User: A histidine sits among hydrophobic side chains on the helical face of my target, a DinB family protein from Alphaproteobacteria. A two-helix minibinder is designed to lie across it.

Target: MHADHADGMDHAVPDKDRPAGSALLTEPGQGAFAALSEVVRVLEADPNTNWSRVDLAGLRAHLVDMDRLISDTVVTETELPNGLSASATGDVETTTTLRRMVPAHAAQLAKDDRWRVESLEIDDGMELRVTSEDPAAIARIKGLGFFGLMASQEHHREHHLMMARGEDANVH

Starting binder: NDADDARIDALADRLEDAAVRFAREMIERSGKKRSKKENERLVAFLSFLFMNYLYDFLSKAFS

Here is the predicted structure of the unmutated complex.
Amino acid sequence: MHADHADGMDHAVPDKDRPAGSALLTEPGQGAFAALSEVVRVLEADPNTNWSRVDLAGLRAHLVDMDRLISDTVVTETELPNGLSASATGDVETTTTLRRMVPAHAAQLAKDDRWRVESLEIDDGMELRVTSEDPAAIARIKGLGFFGLMASQEHHREHHLMMARGEDANVH
Amino acid sequence: NDADDARIDALADRLEDAAVRFAREMIERSGKKRSKKENERLVAFLSFLFMNYLYDFLSKAFS
Repeated sequence: MHADHADGMDHAVPDKDRPAGSALLTEPGQGAFAALSEVVRVLEADPNTNWSRVDLAGLRAHLVDMDRLISDTVVTETELPNGLSASATGDVETTTTLRRMVPAHAAQLAKDDRWRVESLEIDDGMELRVTSEDPAAIARIKGLGFFGLMASQEHHREHHLMMARGEDANVH
Repeated sequence: NDADDARIDALADRLEDAAVRFAREMIERSGKKRSKKENERLVAFLSFLFMNYLYDFLSKAFS
């Protein structure tokens, strides 16, 4: 459903102008344009870029999804004695994304043995529960909150490269 | 190979600054007042989402 906006810019030089009146429908924010422009600059500067494999439309759609998640998701957090329960809800499109994203990130979080992770479907989104028996981990869970937990990662770029290339990255 | 992995990692590092700027601009555009800690968590979350996608994207662009 993204395609009707993608064809407005067919020059290599990024266009900083934004079409009037389209920001509420399909238009990415100015930050997304800046990020796309930097990616294009990096790819154009590298003679090894395989342009037949570059999917800028897909990247743009991903940035639009990120923008939508931050603006549309409603998060309600409930402290538990041993952790946190968070519900993340939104409209139909946001719910669809949450139901893909939250279980996937919960699976990544669960590889860390500091805590136990559970994700559950709810009417308009997902619930994430993260608990621990270690007081230091409990404090960290409560301090991170939903977005901090979703950003918690086994934070090595080598791991990301192995996953991107289809290699199994052992994470415990 | 290791040289290709190192190049992709270096390009991803350069783009991480763009991801952080993207996240901060979106948080500011929302107009919502948030604590400093909440803003930092949101920046981390949005940066993580962008970087996770970006590694796959770059891997394909240089394959």

How do we judge replacements in the binder?

Reply: Each step is compared with the reference, the best design so far. All structures and binding changes are computed, with nothing measured.

User: Which way does L49F shift predicted affinity?

Reply: Neither way, so the reference stays. This second-helix position keeps its backbone hydrogen bond to that histidine, target H62, and its contacts with M66 and M101. The ring also reaches L69 and H105, apparently without net benefit.

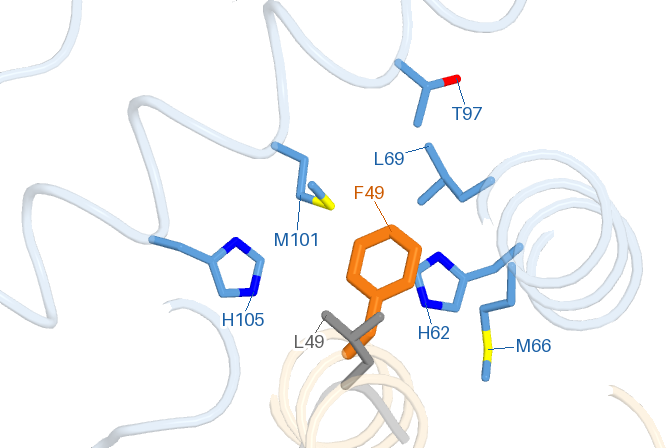
L49F beside target H62, M66 and M101, with the old side chain gray, the new one orange and target residues blue. Dashes in these pictures mark polar contacts in a single prediction; some don't hold up in repeat predictions, and the text doesn't count them.

User: Before I order L15K, does it hurt binding?

Reply: Yes, predicted binding suffers. In the first helix, leucine rests against target E38, V39 and V42. Lysine gains a salt bridge to E38 but loses V39, suggesting that covering the valines matters more.

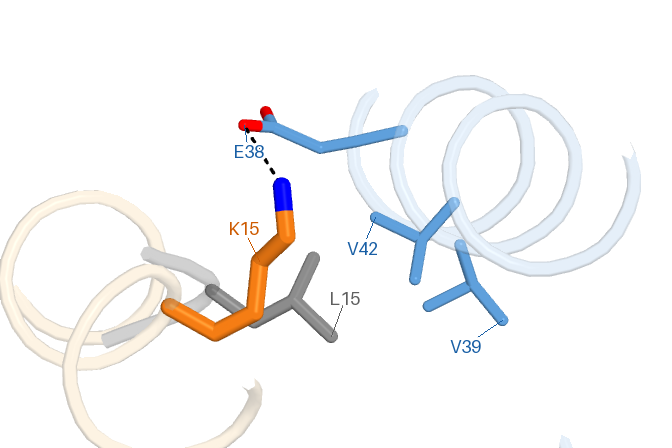
L15K with target E38, V39 and V42.

User: True or false: F48M would favor binding.

Reply: True in the model, and it becomes the reference. This second-helix residue trades target H105 for A151 while keeping Q153, and binder F45 also reaches A151. A flexible chain may fit here more easily than a ring.

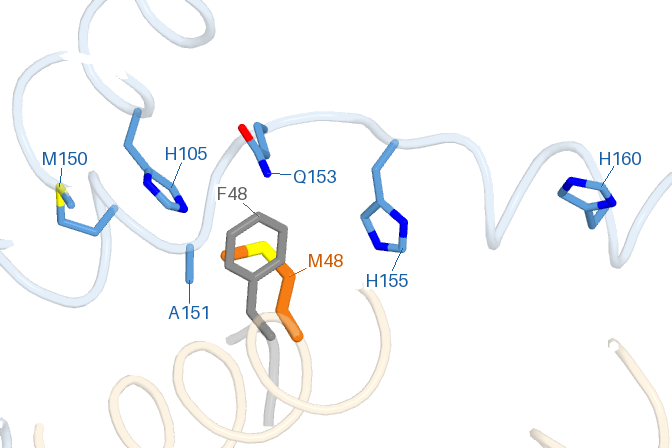
F48M near target H105, A151 and Q153.

User: Which direction for Y53F?

Reply: Downward; affinity likely drops. Both rings lie against target G58, L59 and H62 from the second helix. Only tyrosine can hydrogen-bond to the G58 backbone, which probably explains the cost in this setting.

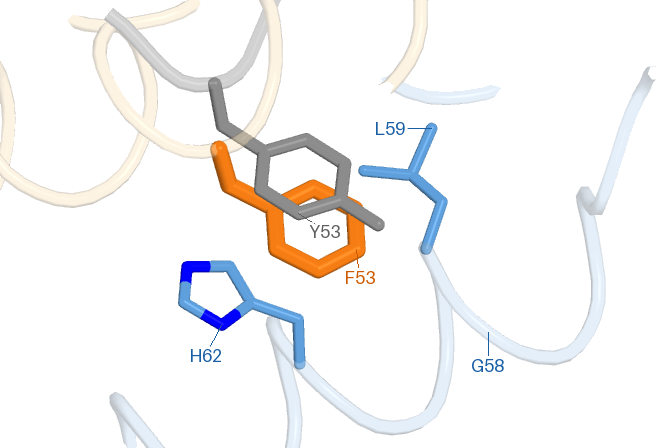
Y53F against target G58, L59 and H62.

User: Would F50M hurt?

Reply: No, it is predicted to be neutral, and the reference stands. This second-helix position loses target A35 but keeps L63 and M66. Methionine seems an adequate hydrophobic substitute.

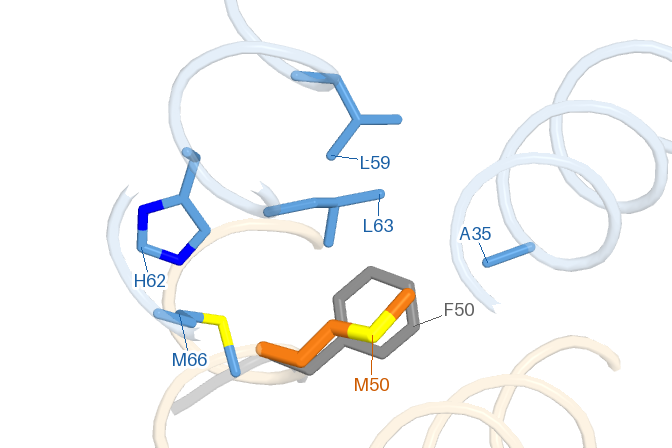
F50M with target A35, L63 and M66.

User: True or false: D13G would help.

Reply: False; modelled binding is unaffected, so aspartate stays. Glycine gives up a salt bridge from the first helix to target R157, which appears dispensable.

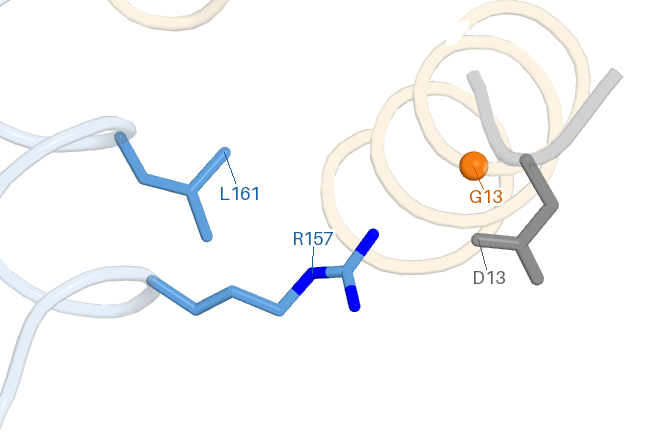
D13G near target R157 and L161.

User: Where does M48Q move affinity?

Reply: It is likely unchanged, and methionine stays. Glutamine only grazes target A151, Q153 and H160, while binder S59 gains A164. Since a similarly shaped polar chain serves, flexibility may count for more than hydrophobicity here.

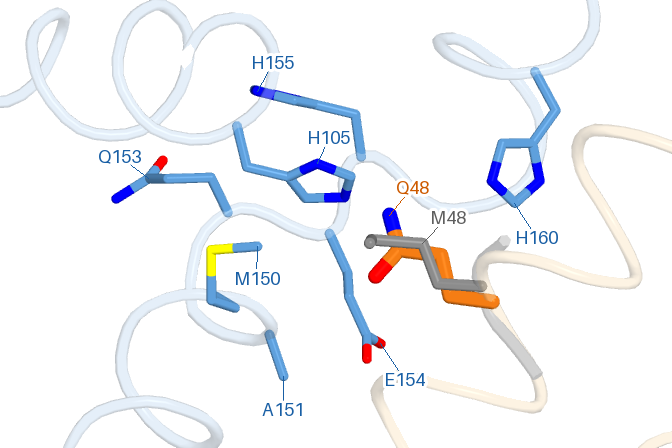
M48Q near target A151, Q153 and H160.

User: Is there harm in ordering F50L, M51Q and L58V together?

Reply: Yes, expected binding weakens. All are in the second helix. L50 keeps target L63 and M66 but loses A35, while faint contacts from binder M51 to R157 and L58 to L43 vanish. Binder L49 also loses its hydrogen bond to H62. No single replacement can be blamed.

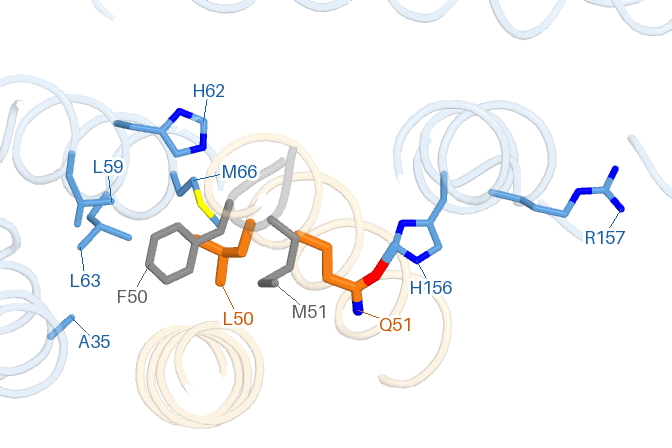
F50L and M51Q with target A35, L63, M66 and R157.

User: True or false: R21V would favor binding.

Reply: False; predicted binding holds level, as does the reference. Neither side chain at this first-helix position makes lasting contact with the target.

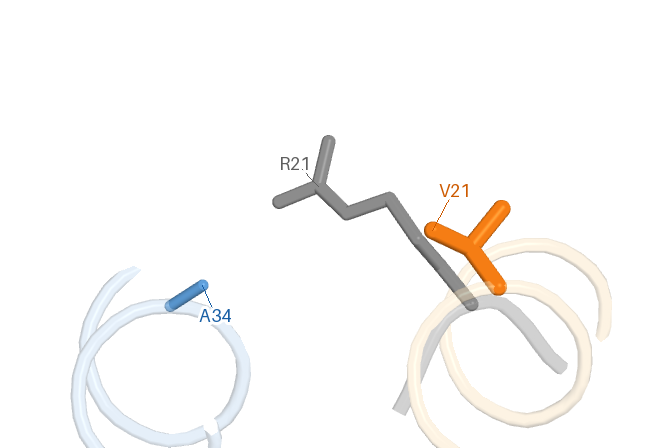
R21V near target A34.

User: Predict the direction for F50E, K60E and S63H.

Reply: Downward; affinity likely falls. E50 brings a charge to the hydrophobic patch at target L63 and M66 and hardly engages it. At the binder's C-terminal end, E60 gains a salt bridge to target R53, but H63 loses serine's hydrogen bonds to N50 and R53. Either loss could outweigh the gain.

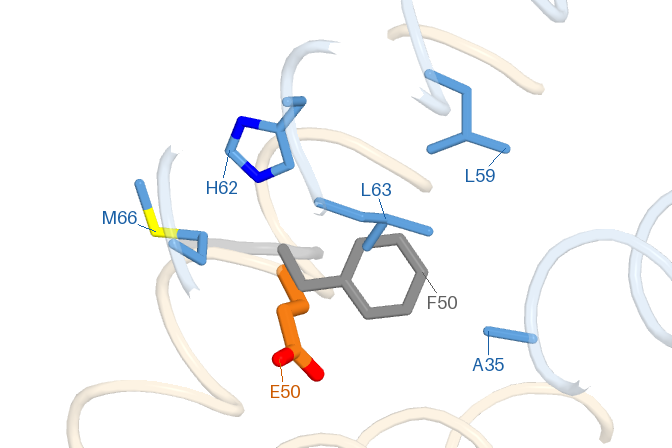
F50E with target H62, L63 and M66.

User: Would R29G, F45R and F62K hurt?

Reply: Yes, predicted binding suffers badly, and the model cannot place the binder reliably. In the reference, first-helix R29 touches target P28. From the second helix, F45 contacts M101, F147, M150 and A151, and F62 contacts L43, D46, N48 and T49. Swapping both rings for charges plausibly removes anchors, though the effects cannot be separated.

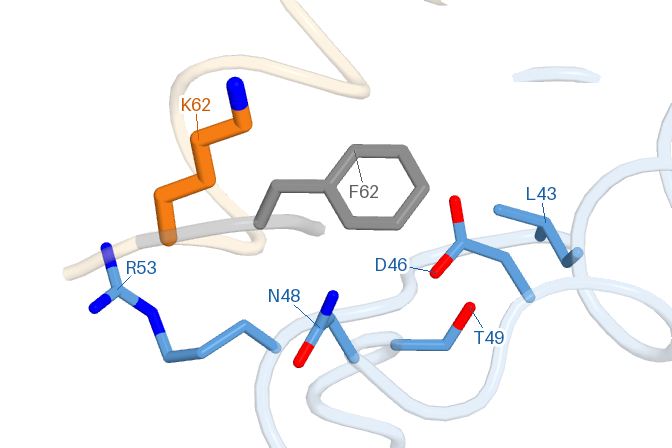
F62K, laid onto the earlier design's pose, near target L43, D46, N48 and T49.

User: True or false: K32F would improve binding.

Reply: False; it is predicted to weaken it. In the loop between the binder's helices, lysine hydrogen-bonds to the backbone of target T73. Phenylalanine cannot donate that bond and merely brushes I70, S71 and T73.

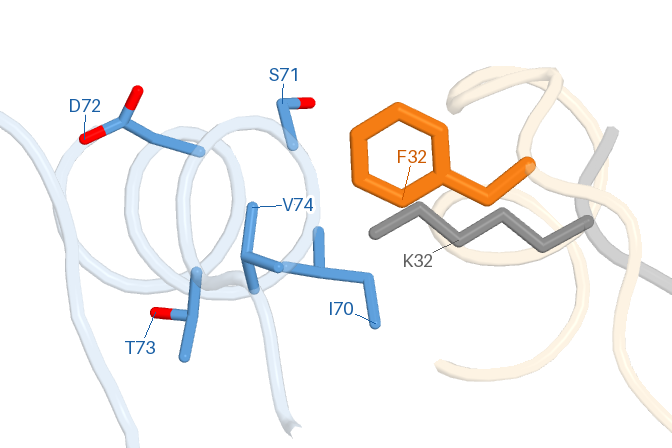
K32F near target I70, S71 and T73.

User: Which way for F45L?

Reply: Downward; affinity likely declines. Leucine keeps target A151 but loses M101, F147 and M150, and binder M48 loses A151. The pocket seems to need the ring's reach as well as its hydrophobicity.

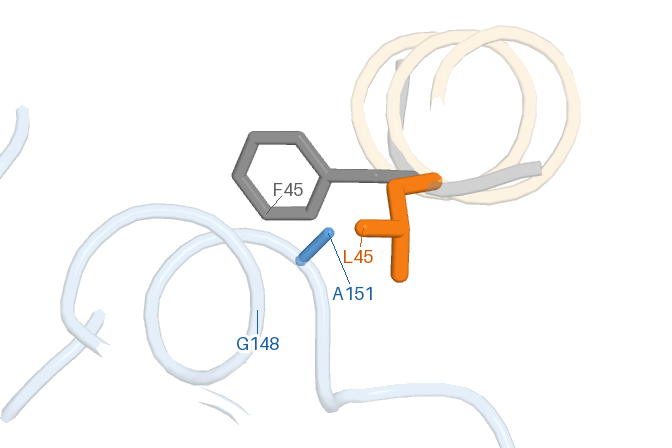
F45L near target G148 and A151, with the old binder laid onto the new pose.

User: Before I order L46K, L49F and Y55L, do they hurt?

Reply: Yes, by a large predicted margin. The pose shifts with these second-helix replacements. K46 loses target M66 despite gaining polar bonds to D67 and S71. F49 reaches I70, T97 and M101 but loses the H62 bond, and L55 loses tyrosine's bond to R157. L49F alone is neutral, which points to the other replacements or the combination.

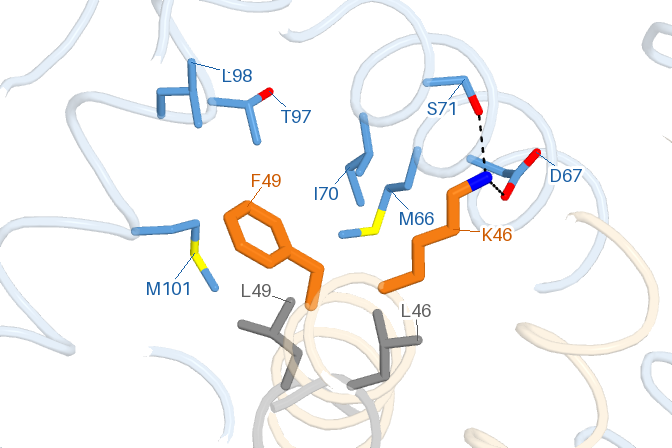
L49F and L46K with target M66, D67, I70 and M101.

User: True or false: L42V, F50L and A61G would favor binding.

Reply: False; the model disfavors them. All shrink second-helix side chains. V42 retains target I70 and F147, L50 loses A35, and G61 loses alanine's backbone bond to N50. F50M loses A35 harmlessly, so that contact is an unlikely explanation by itself.

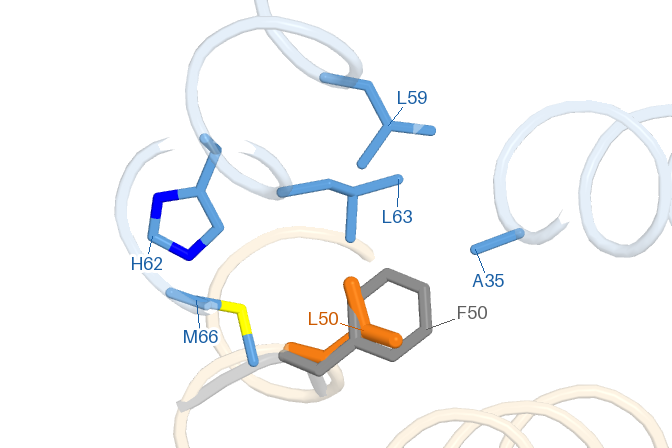
F50L with target A35, L63 and M66.

User: Predict the shift for R7H, L49V and F57W.

Reply: Sharply downward; affinity likely plunges. First-helix H7 trades a salt bridge to target D46 for a hydrogen bond and loses N48. V49 gains H105 but loses the H62 bond. Second-helix W57 keeps the pocket around V39, L43 and L59 and adds a bond to the D55 backbone. These contacts do not fully explain so large a drop.

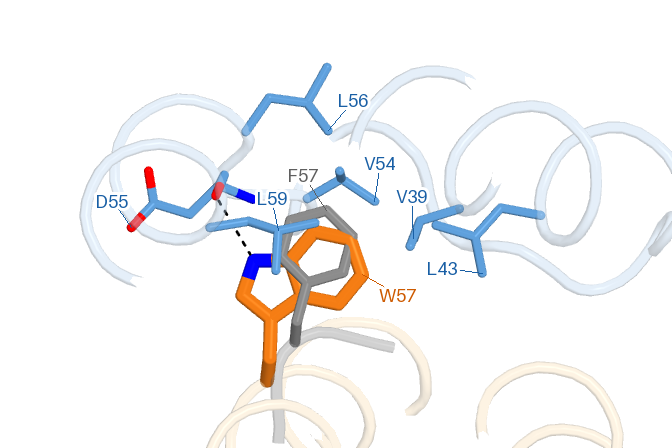
F57W among target V39, L43, D55 and L59.

User: Would F22E, Y53F and D56G hurt?

Reply: No, they are predicted to help, and this becomes the reference. First-helix F22 lies against target G31, A32, L63 and M66. E22 instead meets F33 and A35 and hydrogen-bonds to the backbone of A34 and A35, perhaps capping the start of that target helix. Binder M26 gains F33 and L63, and F50 gains L59. F53 again lacks the G58 bond, and second-helix position 56 has no lasting contact either way. Y53F alone is unfavorable, so F22E is a plausible source of the gain, but it is never tested alone.

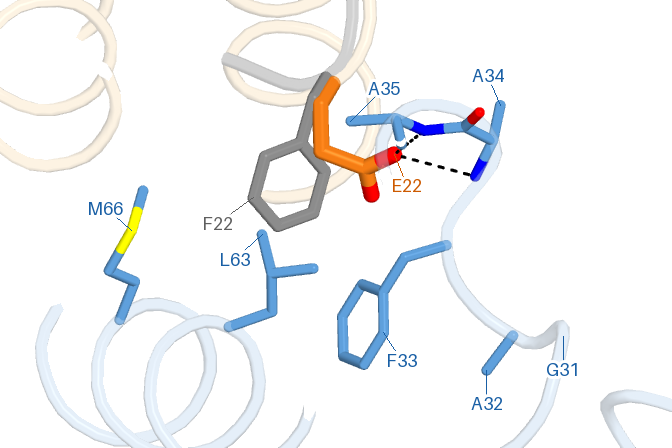
F22E with target F33, A34, A35, L63 and M66.

User: Which design is best overall?

Reply: That last one, carrying F22E, F48M, Y53F and D56G. It is predicted to bind far better than the start, with a confidently modelled interface.

Final binder: NDADDARIDALADRLEDAAVREAREMIERSGKKRSKKENERLVAFLSMLFMNFLYGFLSKAFS

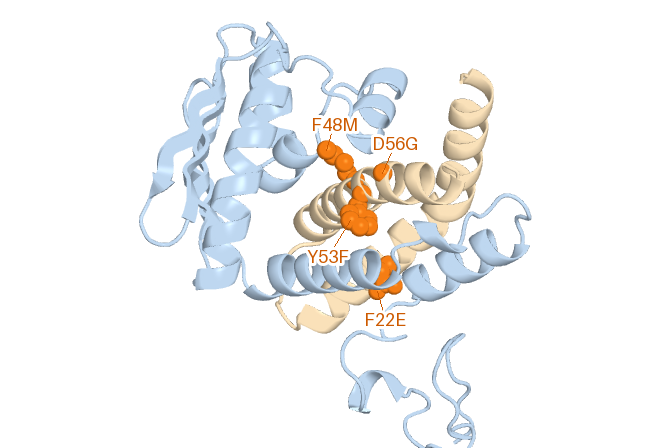
The final complex, with the target pale blue, the binder pale orange and side chains that differ from the start as orange spheres.

User: What does this target want from a binder?

Reply: The predictions favor a hydrophobic second helix: a ring at binder position 45 against target M101, F147 and M150, and phenylalanine or methionine at 50 against L63 and M66. L46, L49, F57 and F62 complete that face, though only 49 is varied alone, and it tolerates a ring. Position 48 prefers a flexible chain, 15 a hydrophobic one, and 32 a hydrogen-bond donor.

They also favor polar groups that meet the target's backbone, as in the design with E22. Tyrosine at 53 beats phenylalanine in isolation, although the best design lacks it. Positions 13 and 21 appear permissive. They disfavor shrinking F45 or putting charges at 15, 45, 46, 50 or 62, though the evidence for all those charges except at 15 comes from combined replacements.